The target is a single-stranded DNA-binding protein from Mobiluncus mulieris, or possibly one domain of it: MRIITNSQLFNGETGWVLATLTPISGLKPKTRGDETVKVNDKTVYRFPAKVLARGRDGQLHEANNVTIGILNPDAQMQPGGFYEFKGTILVTPYTSERTGNRVQYSLIVDDIAEKQAK

The starting design is a 93-residue minibinder: SKKEDFKILIKKLSKYFQLEFNSKGKKGSGDFIIQKDPDKISEKELKEILKYNKKDFKALKELLQDNEILENIFSEKEIKDIIKEIEKVLKNN

Backbone model:
Amino acid sequence: MRIITNSQLFNGETGWVLATLTPISGLKPKTRGDETVKVNDKTVYRFPAKVLARGRDGQLHEANNVTIGILNPDAQMQPGGFYEFKGTILVTPYTSERTGNRVQYSLIVDDIAEKQAK
Amino acid sequence: SKKEDFKILIKKLSKYFQLEFNSKGKKGSGDFIIQKDPDKISEKELKEILKYNKKDFKALKELLQDNEILENIFSEKEIKDIIKEIEKVLKNN
């Protein structure tokens, strides 16, 4: 099962933000065994950003059960800013023995954008 | 009925999502069925969806129970209602 949604659903008042402690660039293709992961004939790249979700206490908390793939191979992030998803978001929930059968999910996103201060 | 329970579930999820289901298909690729109108699903299609996506529905239920991300999309009431509908759809499987 794959869930197809968009960044507007995730970018609401309590939406996700992306951050990093070190610069992100020079992305590596995502692989599953010996095969490169693709969506609509586009290569998916690993995007090792921190995902922060706003909890009910109003504070940002790191989501540790989330992985990000990105379709823009030239995507970059710098420390000190917040970023948000752009475009279509594909969500694949799964469990694996490696994670002790805890629910994980893989996001595949078109792109990111720097979040403007408000 | 199982078909009615499935229709209710998909209508609730489709408020915010489009869904693609695994089906009987090619090894390693998976065929997907995009369901936009649950009122038009055949009994054969329903059996196939329930057969090939049972594990995924269980994972979705667990995700809805414990994940703050979906609370930004669905209300607490919507989450509880969706969980109940998943349980109805999975009953007797």
């Amino acid at each position: 099962m794959r869930i197809i949604t968009n960044s507007q659903l995730f970018n609401g008042e309590t939406g996700w933000v992306l951050a990093t402690l070190t610069p992100i660039s020079g992305l590596k293709p995502k692989t599953r065994g010996d095969e490169t992961v693709k969506v609509n004939d586009k290569t998916v790249y690993r995007f090792p950003a921190k995902v922060l979700a706003r909890g009910r206490d109003g504070q940002l908390h790191e989501a540790n059960n989330v992985t990000i793939g990105i379709l823009n191979p030239d995507a970059q992030m710098q420390p000190g800013g917040f970023y948000e998803f752009k475009g279509t978001i594909l969500v694949t929930p799964y469990t694996s023995e490696r994670t002790g059968n805890r629910v994980q999910y893989s996001l595949i996103v078109d792109d990111i954008a720097e979040k403007q201060a408000k | 009925s199982k078909k009615e329970d499935f229709k209710i579930l998909i209508k609730k999820l489709s408020k915010y999502f489009q869904l693609e289901f695994n089906s009987k298909g090619k090894k390693g690729s998976g065929d997907f069925i995009i369901q936009k109108d649950p009122d038009k699903i055949s009994e054969k299609e329903l059996k196939e969806i329930l057969k090939y996506n049972k594990k995924d529905f269980k994972a979705l239920k667990e995700l809805l129970q414990d994940n703050e991300i979906l609370e930004n999309i669905f209300s607490e009431k919507e989450i509880k209602d969706i969980i109940k509908e998943i349980e109805k759809v999975l009953k007797n499987n």

The site centers on the target's N-terminal strand. The binder's first strand pairs with it, Q18 and E20 making backbone hydrogen bonds to target I4 and R2, while binder F21, D56, F57 and L60 surround target M1. Further along, the binder's second helix and the following loop cross target V103 and Y105, and its third helix lies against target F10 and W16. Every structure and every effect on binding described here is inferred by computation, and none has been measured.

## Mutant 1: N72S and I73L

This pair in the third helix is computed to be unfavorable. In the starting design, N72 hydrogen-bonds to the backbone of target T14, and I73 rests on target F10. Serine may be too short for that bond, and leucine branches differently from isoleucine, but the mutant has no reliable bound model in which to check either idea.

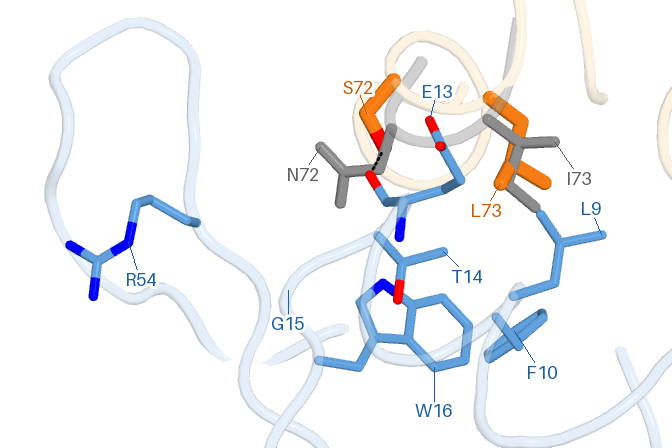
N72S and I73L near target F10, T14 and W16, with old side chains in gray, new ones in orange and target residues in blue. Dashes in these pictures mark polar contacts in a single prediction; the description keeps to bonds found in a majority of the models.

## Mutant 2: Q18L, E20G and E76P

Together, these mutations are expected to hurt. Q18 and E20 form the strand pairing, both side chains lie against target I4, and E20 adds a salt bridge to target R2. E76 only grazes target R56. The mutant cannot be placed with confidence, but glycine necessarily gives up the salt bridge and tends to loosen a strand, while proline could disturb the fourth helix.

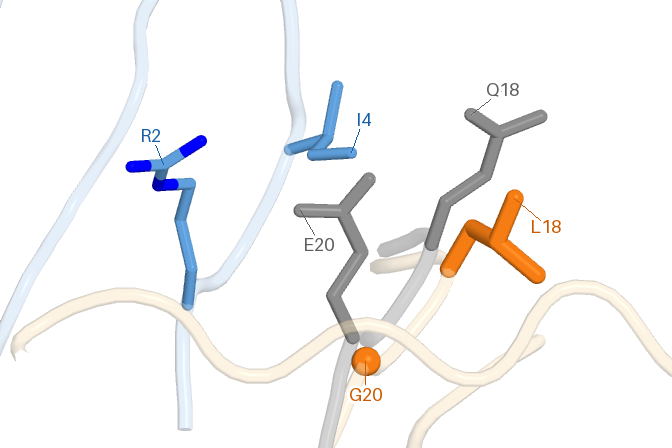
Q18L and E20G beside target R2 and I4, with the mutant laid onto the earlier design's pose.

## Mutant 3: Y16R, F21L and I69L

The combination is computed to be unfavorable. Binder Y16 lightly touches target T5 and L9, F21 sits against target M1, and I69 meets target F10 and W16. Three largely nonpolar contacts are altered at once and no dependable complex emerges, so the loss cannot be assigned to any one of them.

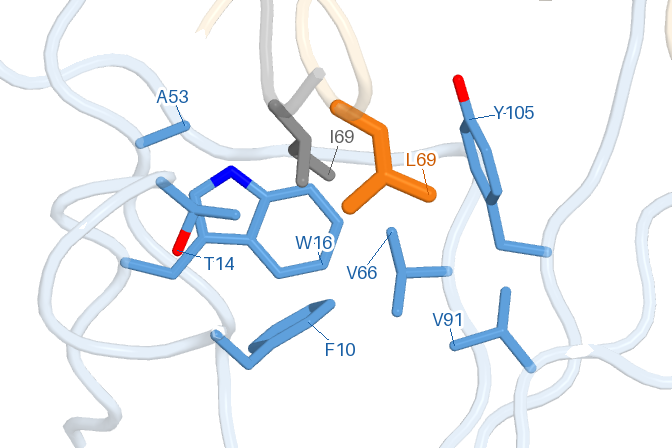
I69L among target residues including F10, W16 and Y105.

## Mutant 4: L60F and N67D

These two changes are expected to hurt binding. L60 helps enclose target M1, and N67 both lies against target Y105 and hydrogen-bonds to it. Phenylalanine adds bulk, while aspartate keeps asparagine's shape but introduces a charge. With the mutant's placement uncertain, their effects cannot be separated.

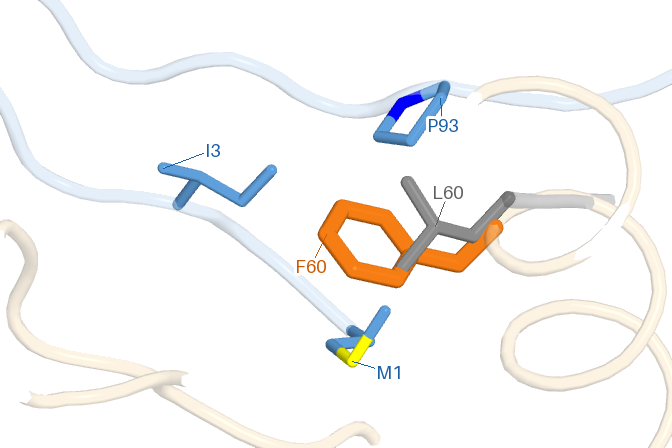
L60F beside target M1, I3 and P93.

## Mutant 5: L60A and N67Y

A different pair at the same positions is also computed to be unfavorable. Alanine removes most of the side chain that touches target M1, and tyrosine puts a large ring where a small amide meets target Y105. A cavity at one spot or crowding at the other is plausible, though there is no trustworthy model to show either.

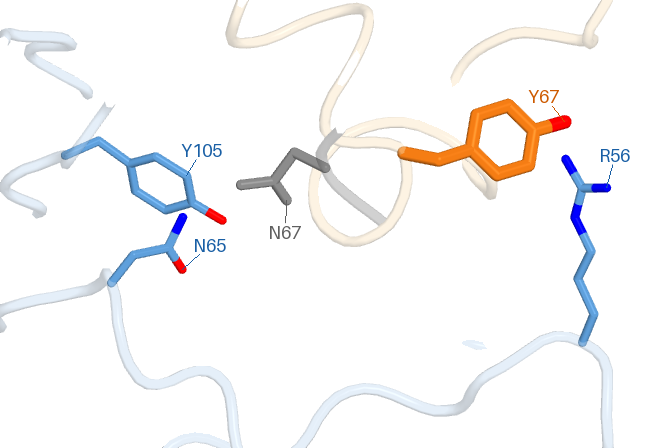
N67Y near target R56, N65 and Y105, with the mutant laid onto the earlier design's pose.

## Mutant 6: F21L and L70F

This pair is computed to be roughly neutral. Leucine at 21 still contacts target M1, and F70 reaches target I3, whereas L70 has no consistent partner. Meanwhile, binder N67 loses its hydrogen bond and packing with target Y105. The gain and the loss may cancel, and the starting design remains the running best.

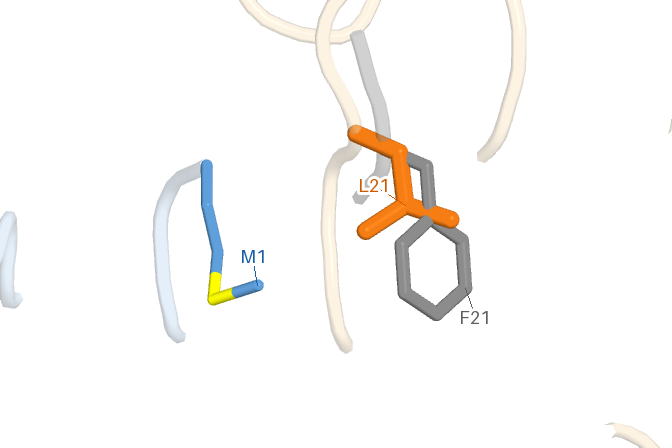
F21L next to target M1.

## Mutant 7: Q18G, I69P and N72S

The three mutations are expected to hurt. They replace a strand residue paired with target I4, the isoleucine on target F10 and W16, and the asparagine bonded to target T14. No convincing bound arrangement is found. Glycine could weaken the strand, and N72S also appears in the unfavorable mutant 1, but neither is tested alone.

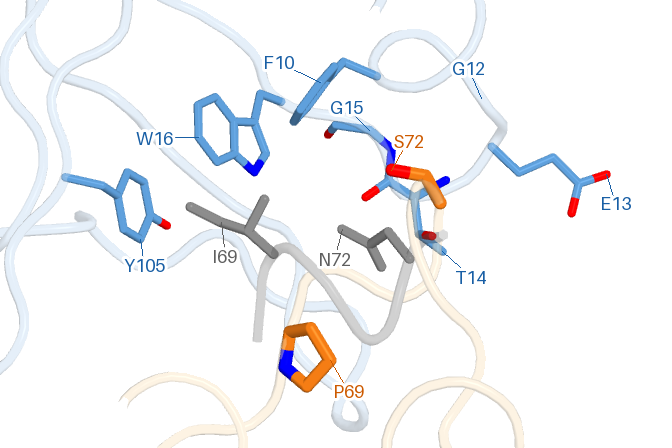
N72S and I69P near target F10, T14 and W16, with the mutant laid onto the earlier design's pose.

## Mutant 8: E68A and I69P

This pair is computed to be favorable, and both mutations are carried into a new running best. E68 only skims target G55, whereas A68 settles against target Y105. Position 69 trades target F10 for T14 and Y105 while keeping W16. Binder N67 loses its hold on Y105, so the design can evidently improve without that hydrogen bond.

Proline is often comfortable at the start of a helix, and together with alanine it may offer the target's aromatic rings a more compact nonpolar surface. The credit belongs to the pair, although the result suggests that I69P alone does not explain mutant 7.

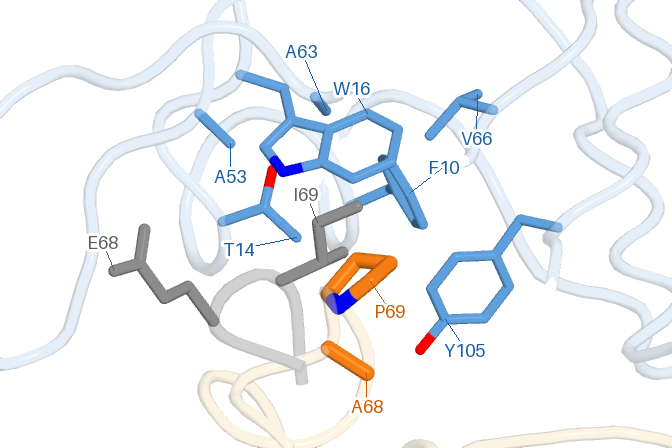
I69P and E68A near target T14, W16 and Y105.

## Mutant 9: Y16I, E20Y and D56L

Against the new running best, these changes are expected to hurt badly. Binder Y16 makes only a glancing contact with target L9, but E20 forms the salt bridge to target R2, and binder D56 hydrogen-bonds to the backbone of target M1. Tyrosine cannot supply the charge, and leucine's side chain cannot make the hydrogen bond. The complex is not reliably modelled, so the loss of these polar anchors is only a likely explanation.

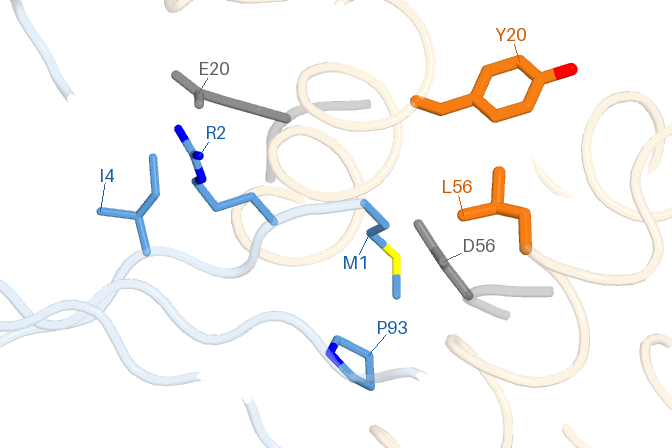
E20Y and D56L near target M1, R2 and I4, with the mutant laid onto the earlier design's pose.

## Mutant 10: F17L, E20Q and L70P

This set is computed to be strongly unfavorable. F17 covers target I3 and T5, E20 pairs with target R2, and L70 brushes target I3 and Y105. Leucine shrinks the first contact, glutamine neutralizes the second, and another proline directly after P69 may distort the helix. Again the bound position is unresolved, which leaves all three as suspects.

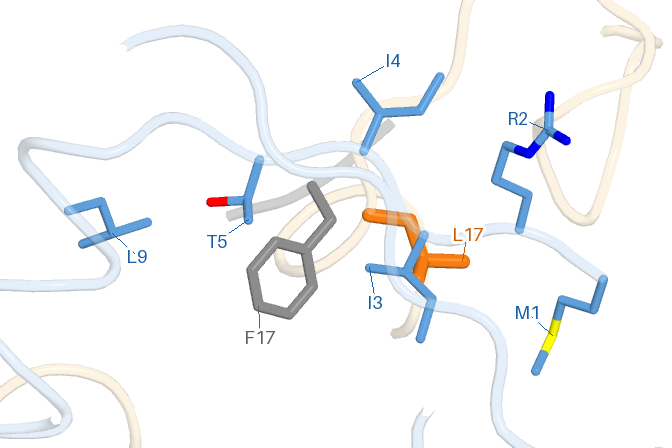
F17L near target I3, T5 and L9, with the mutant laid onto the earlier design's pose.

## Mutant 11: N22E, L60F and E71Q

These mutations are expected to help greatly, and all three join the running best. F60 keeps leucine's contact with target M1 and extends to target I3 and P93. E22 gives up asparagine's hydrogen bond to the M1 backbone and retains only a light touch. Position 71, which forms a salt bridge with target R56 in the starting design, has no stable partner just before or after this change.

Elsewhere, the backbone of binder Y16 gains a hydrogen bond to target T5, and N67 recovers its bond to target Y105. P69 gains target G15 and leaves Y105, and I73 leaves target E13. The larger ring bridging a nonpolar patch is the most visible explanation, though it is not isolated. Its failure in mutant 4 could reflect the accompanying N67D or the different background.

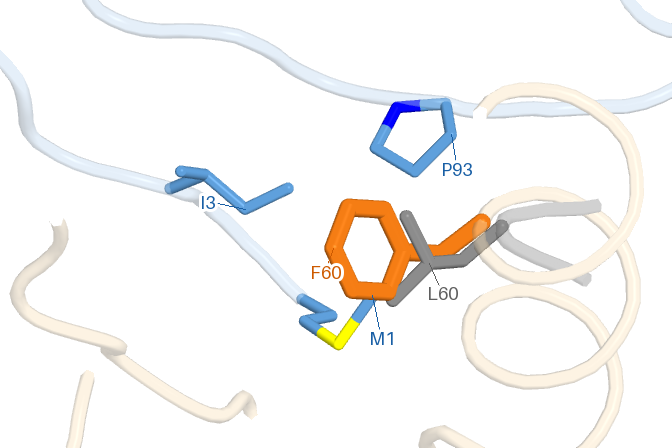
L60F with target M1, I3 and P93.

## Mutant 12: K26M, P69G and L70F

A large unfavorable effect is computed for this trio. Position 26 makes no lasting contact as either residue. In the running best, P69 nestles among target F10, G15, W16 and A53, while G69 only skirts target E13 and T14. F70 keeps target F10 but exchanges W16 for I3 and V91.

Binder I73 picks up target E13, but N72 leaves target T14, F60 leaves target P93, and the bond from Y16 to target T5 disappears. Glycine's flexibility and missing side chain probably contribute, with the bulkier F70 perhaps shifting the helix as well.

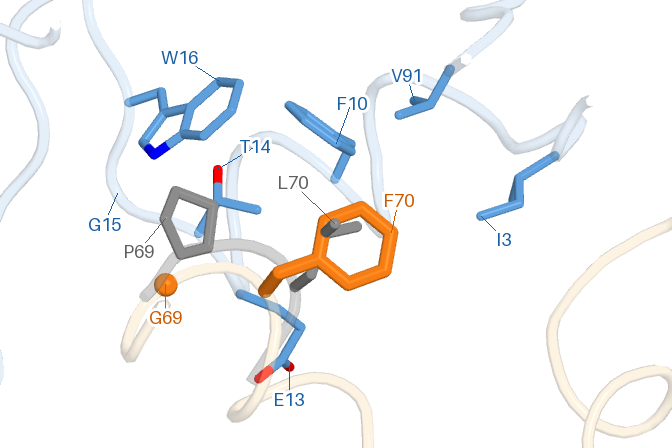
P69G and L70F among target residues including F10, W16 and V91.

## Mutant 13: E62M, N67D and I73L

This combination is expected to hurt substantially. Position 62 moves from target V103 to T95, D67 lacks asparagine's bond to target Y105, and position 73 slips from target F10 to E13. Binder Y16, F60 and L70 also lose their respective interactions with target T5, P93 and W16. Such scattered losses suggest that the whole binder sits differently.

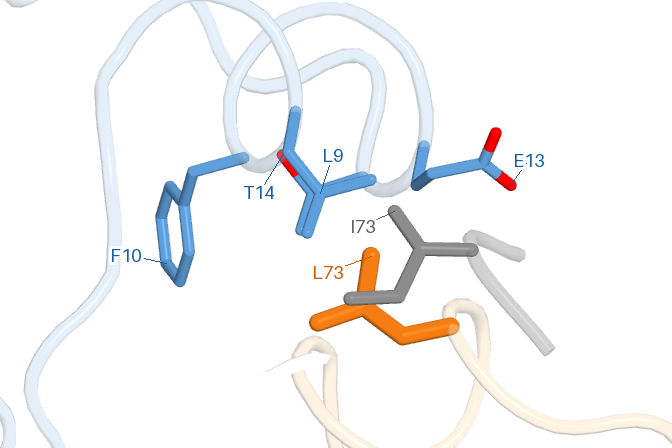
I73L near target L9, F10, E13 and T14.

## Mutant 14: E62M and L70F

The pair is computed to be highly unfavorable. Methionine keeps the contact with target V103, while F70 holds target F10 but swaps W16 for V91. Binder Y16 and N67 lose their hydrogen bonds to target T5 and Y105, and F60 again leaves target P93. L70F is tolerated in mutant 6, before leucine has settled onto F10 and W16, so any cost of the ring probably depends on its surroundings.

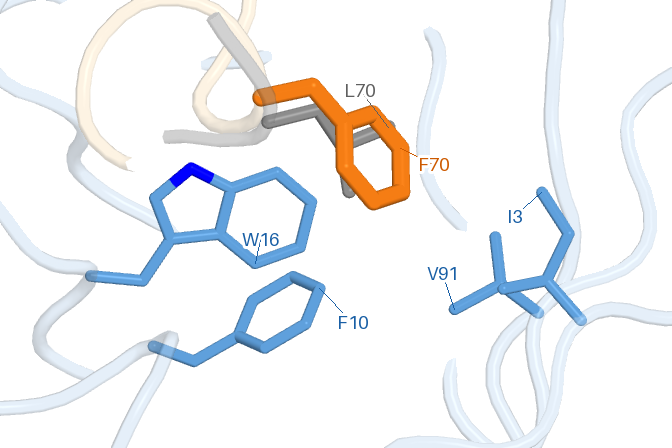
L70F with target I3, F10, W16 and V91.

## Mutant 15: F21L, G30Y and N67D

These changes are expected to hurt a great deal. L21 stays on target M1, and Y30 reaches target M1 and R2, where glycine has no regular contact. D67 keeps the hydrogen bond to target Y105 and also lies against it, and N72 gains a bond to the backbone of target R54. The only loss is between binder F60 and target P93, so the contacts do not readily explain a setback this large.

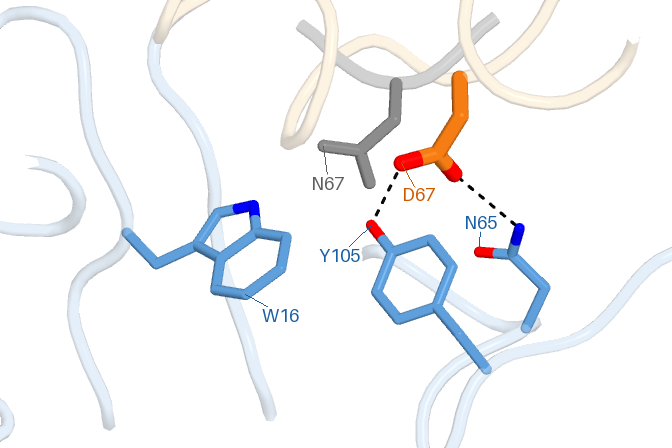
N67D near target W16, N65 and Y105.

## Mutant 16: G30Y, N67D and N72S

Here too the computed effect is strongly unfavorable. The mutations replace a loop glycine, the amide bonded to target Y105, and the asparagine resting on target T14. No credible complex is available to interpret. Each mutation has already appeared in an unfavorable mutant, always with other changes.

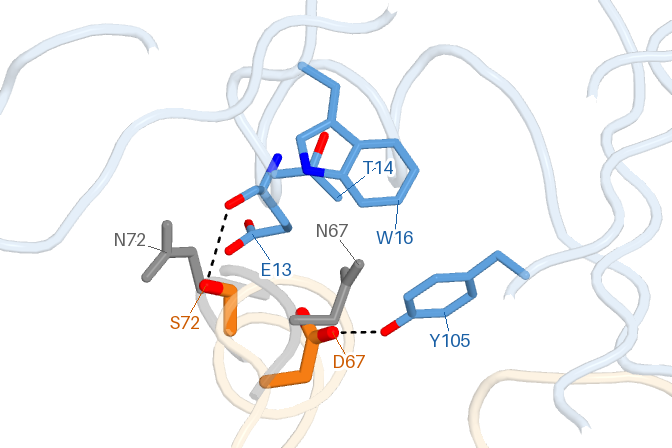
N67D and N72S near target T14, W16 and Y105.

## Mutant 17: E62M and D66E

This pair is expected to hurt considerably. M62 touches target T95 as well as V103, and E66 just reaches V103, where aspartate has no persistent contact. P69 shifts from target F10 toward T14, I73 gains target E13, and binder Y16 and N67 lose their bonds to target T5 and Y105. All three mutants carrying E62M fare much worse and lose the T5 bond, which casts suspicion on methionine without isolating it.

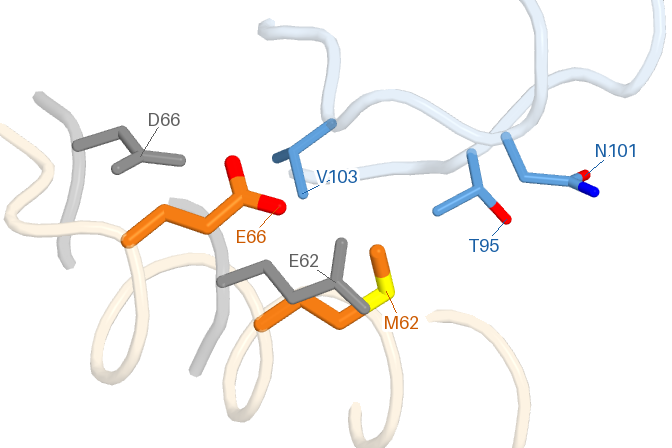
E62M and D66E near target T95, N101 and V103.

## What the target wants

The best design overall is mutant 11, which carries N22E, L60F, E68A, I69P and E71Q. It has a confidently modelled interface and is computed to be far more favorable than the start: SKKEDFKILIKKLSKYFQLEFESKGKKGSGDFIIQKDPDKISEKELKEILKYNKKDFKAFKELLQDNAPLQNIFSEKEIKDIIKEIEKVLKNN

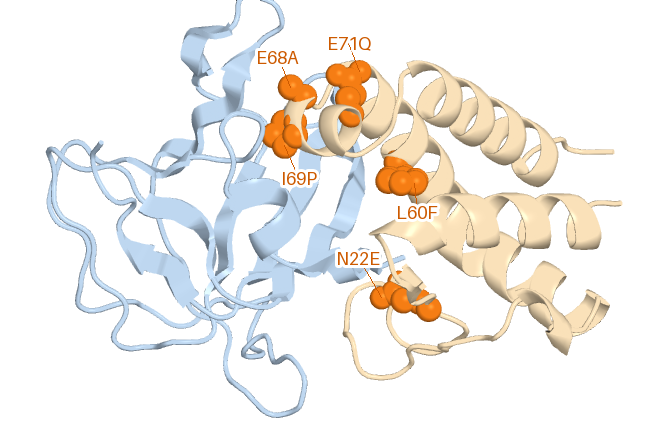
The whole final complex, with the target in pale blue, the binder in pale orange and the side chains that differ from the start as orange spheres.

The predictions favor an intact binder strand paired with target R2 and I4, with glutamate at 20 for the salt bridge and F17 and L19 over target I3. Target M1 is best surrounded by the nonpolar F21, F57 and F60, with binder N53 and D56 hydrogen-bonding to its backbone. The aromatic ring at 60 also spans target I3 and P93, next to binder A59 on target P93 and Y94.

At the other end, the models favor a compact start to the third helix, with alanine at 68 and proline at 69. P69 and L70 cover target F10 and W16, I73 adds to F10, and N72 lies on target T14. Between these patches, binder E62 rests on target V103, while L63 and the neutral amide of N67 meet target Y105.

The predictions argue against glycine in the strand or at 69, against removing the charge at 20, and against methionine at 62, aspartate at 67, serine at 72, leucine at 73 or a ring at 70 once leucine fits there. These cautions all come from combined mutations, so each is provisional. Extra contacts are no guarantee of better predicted binding, since several mutants gain them locally while giving up interactions elsewhere on the site.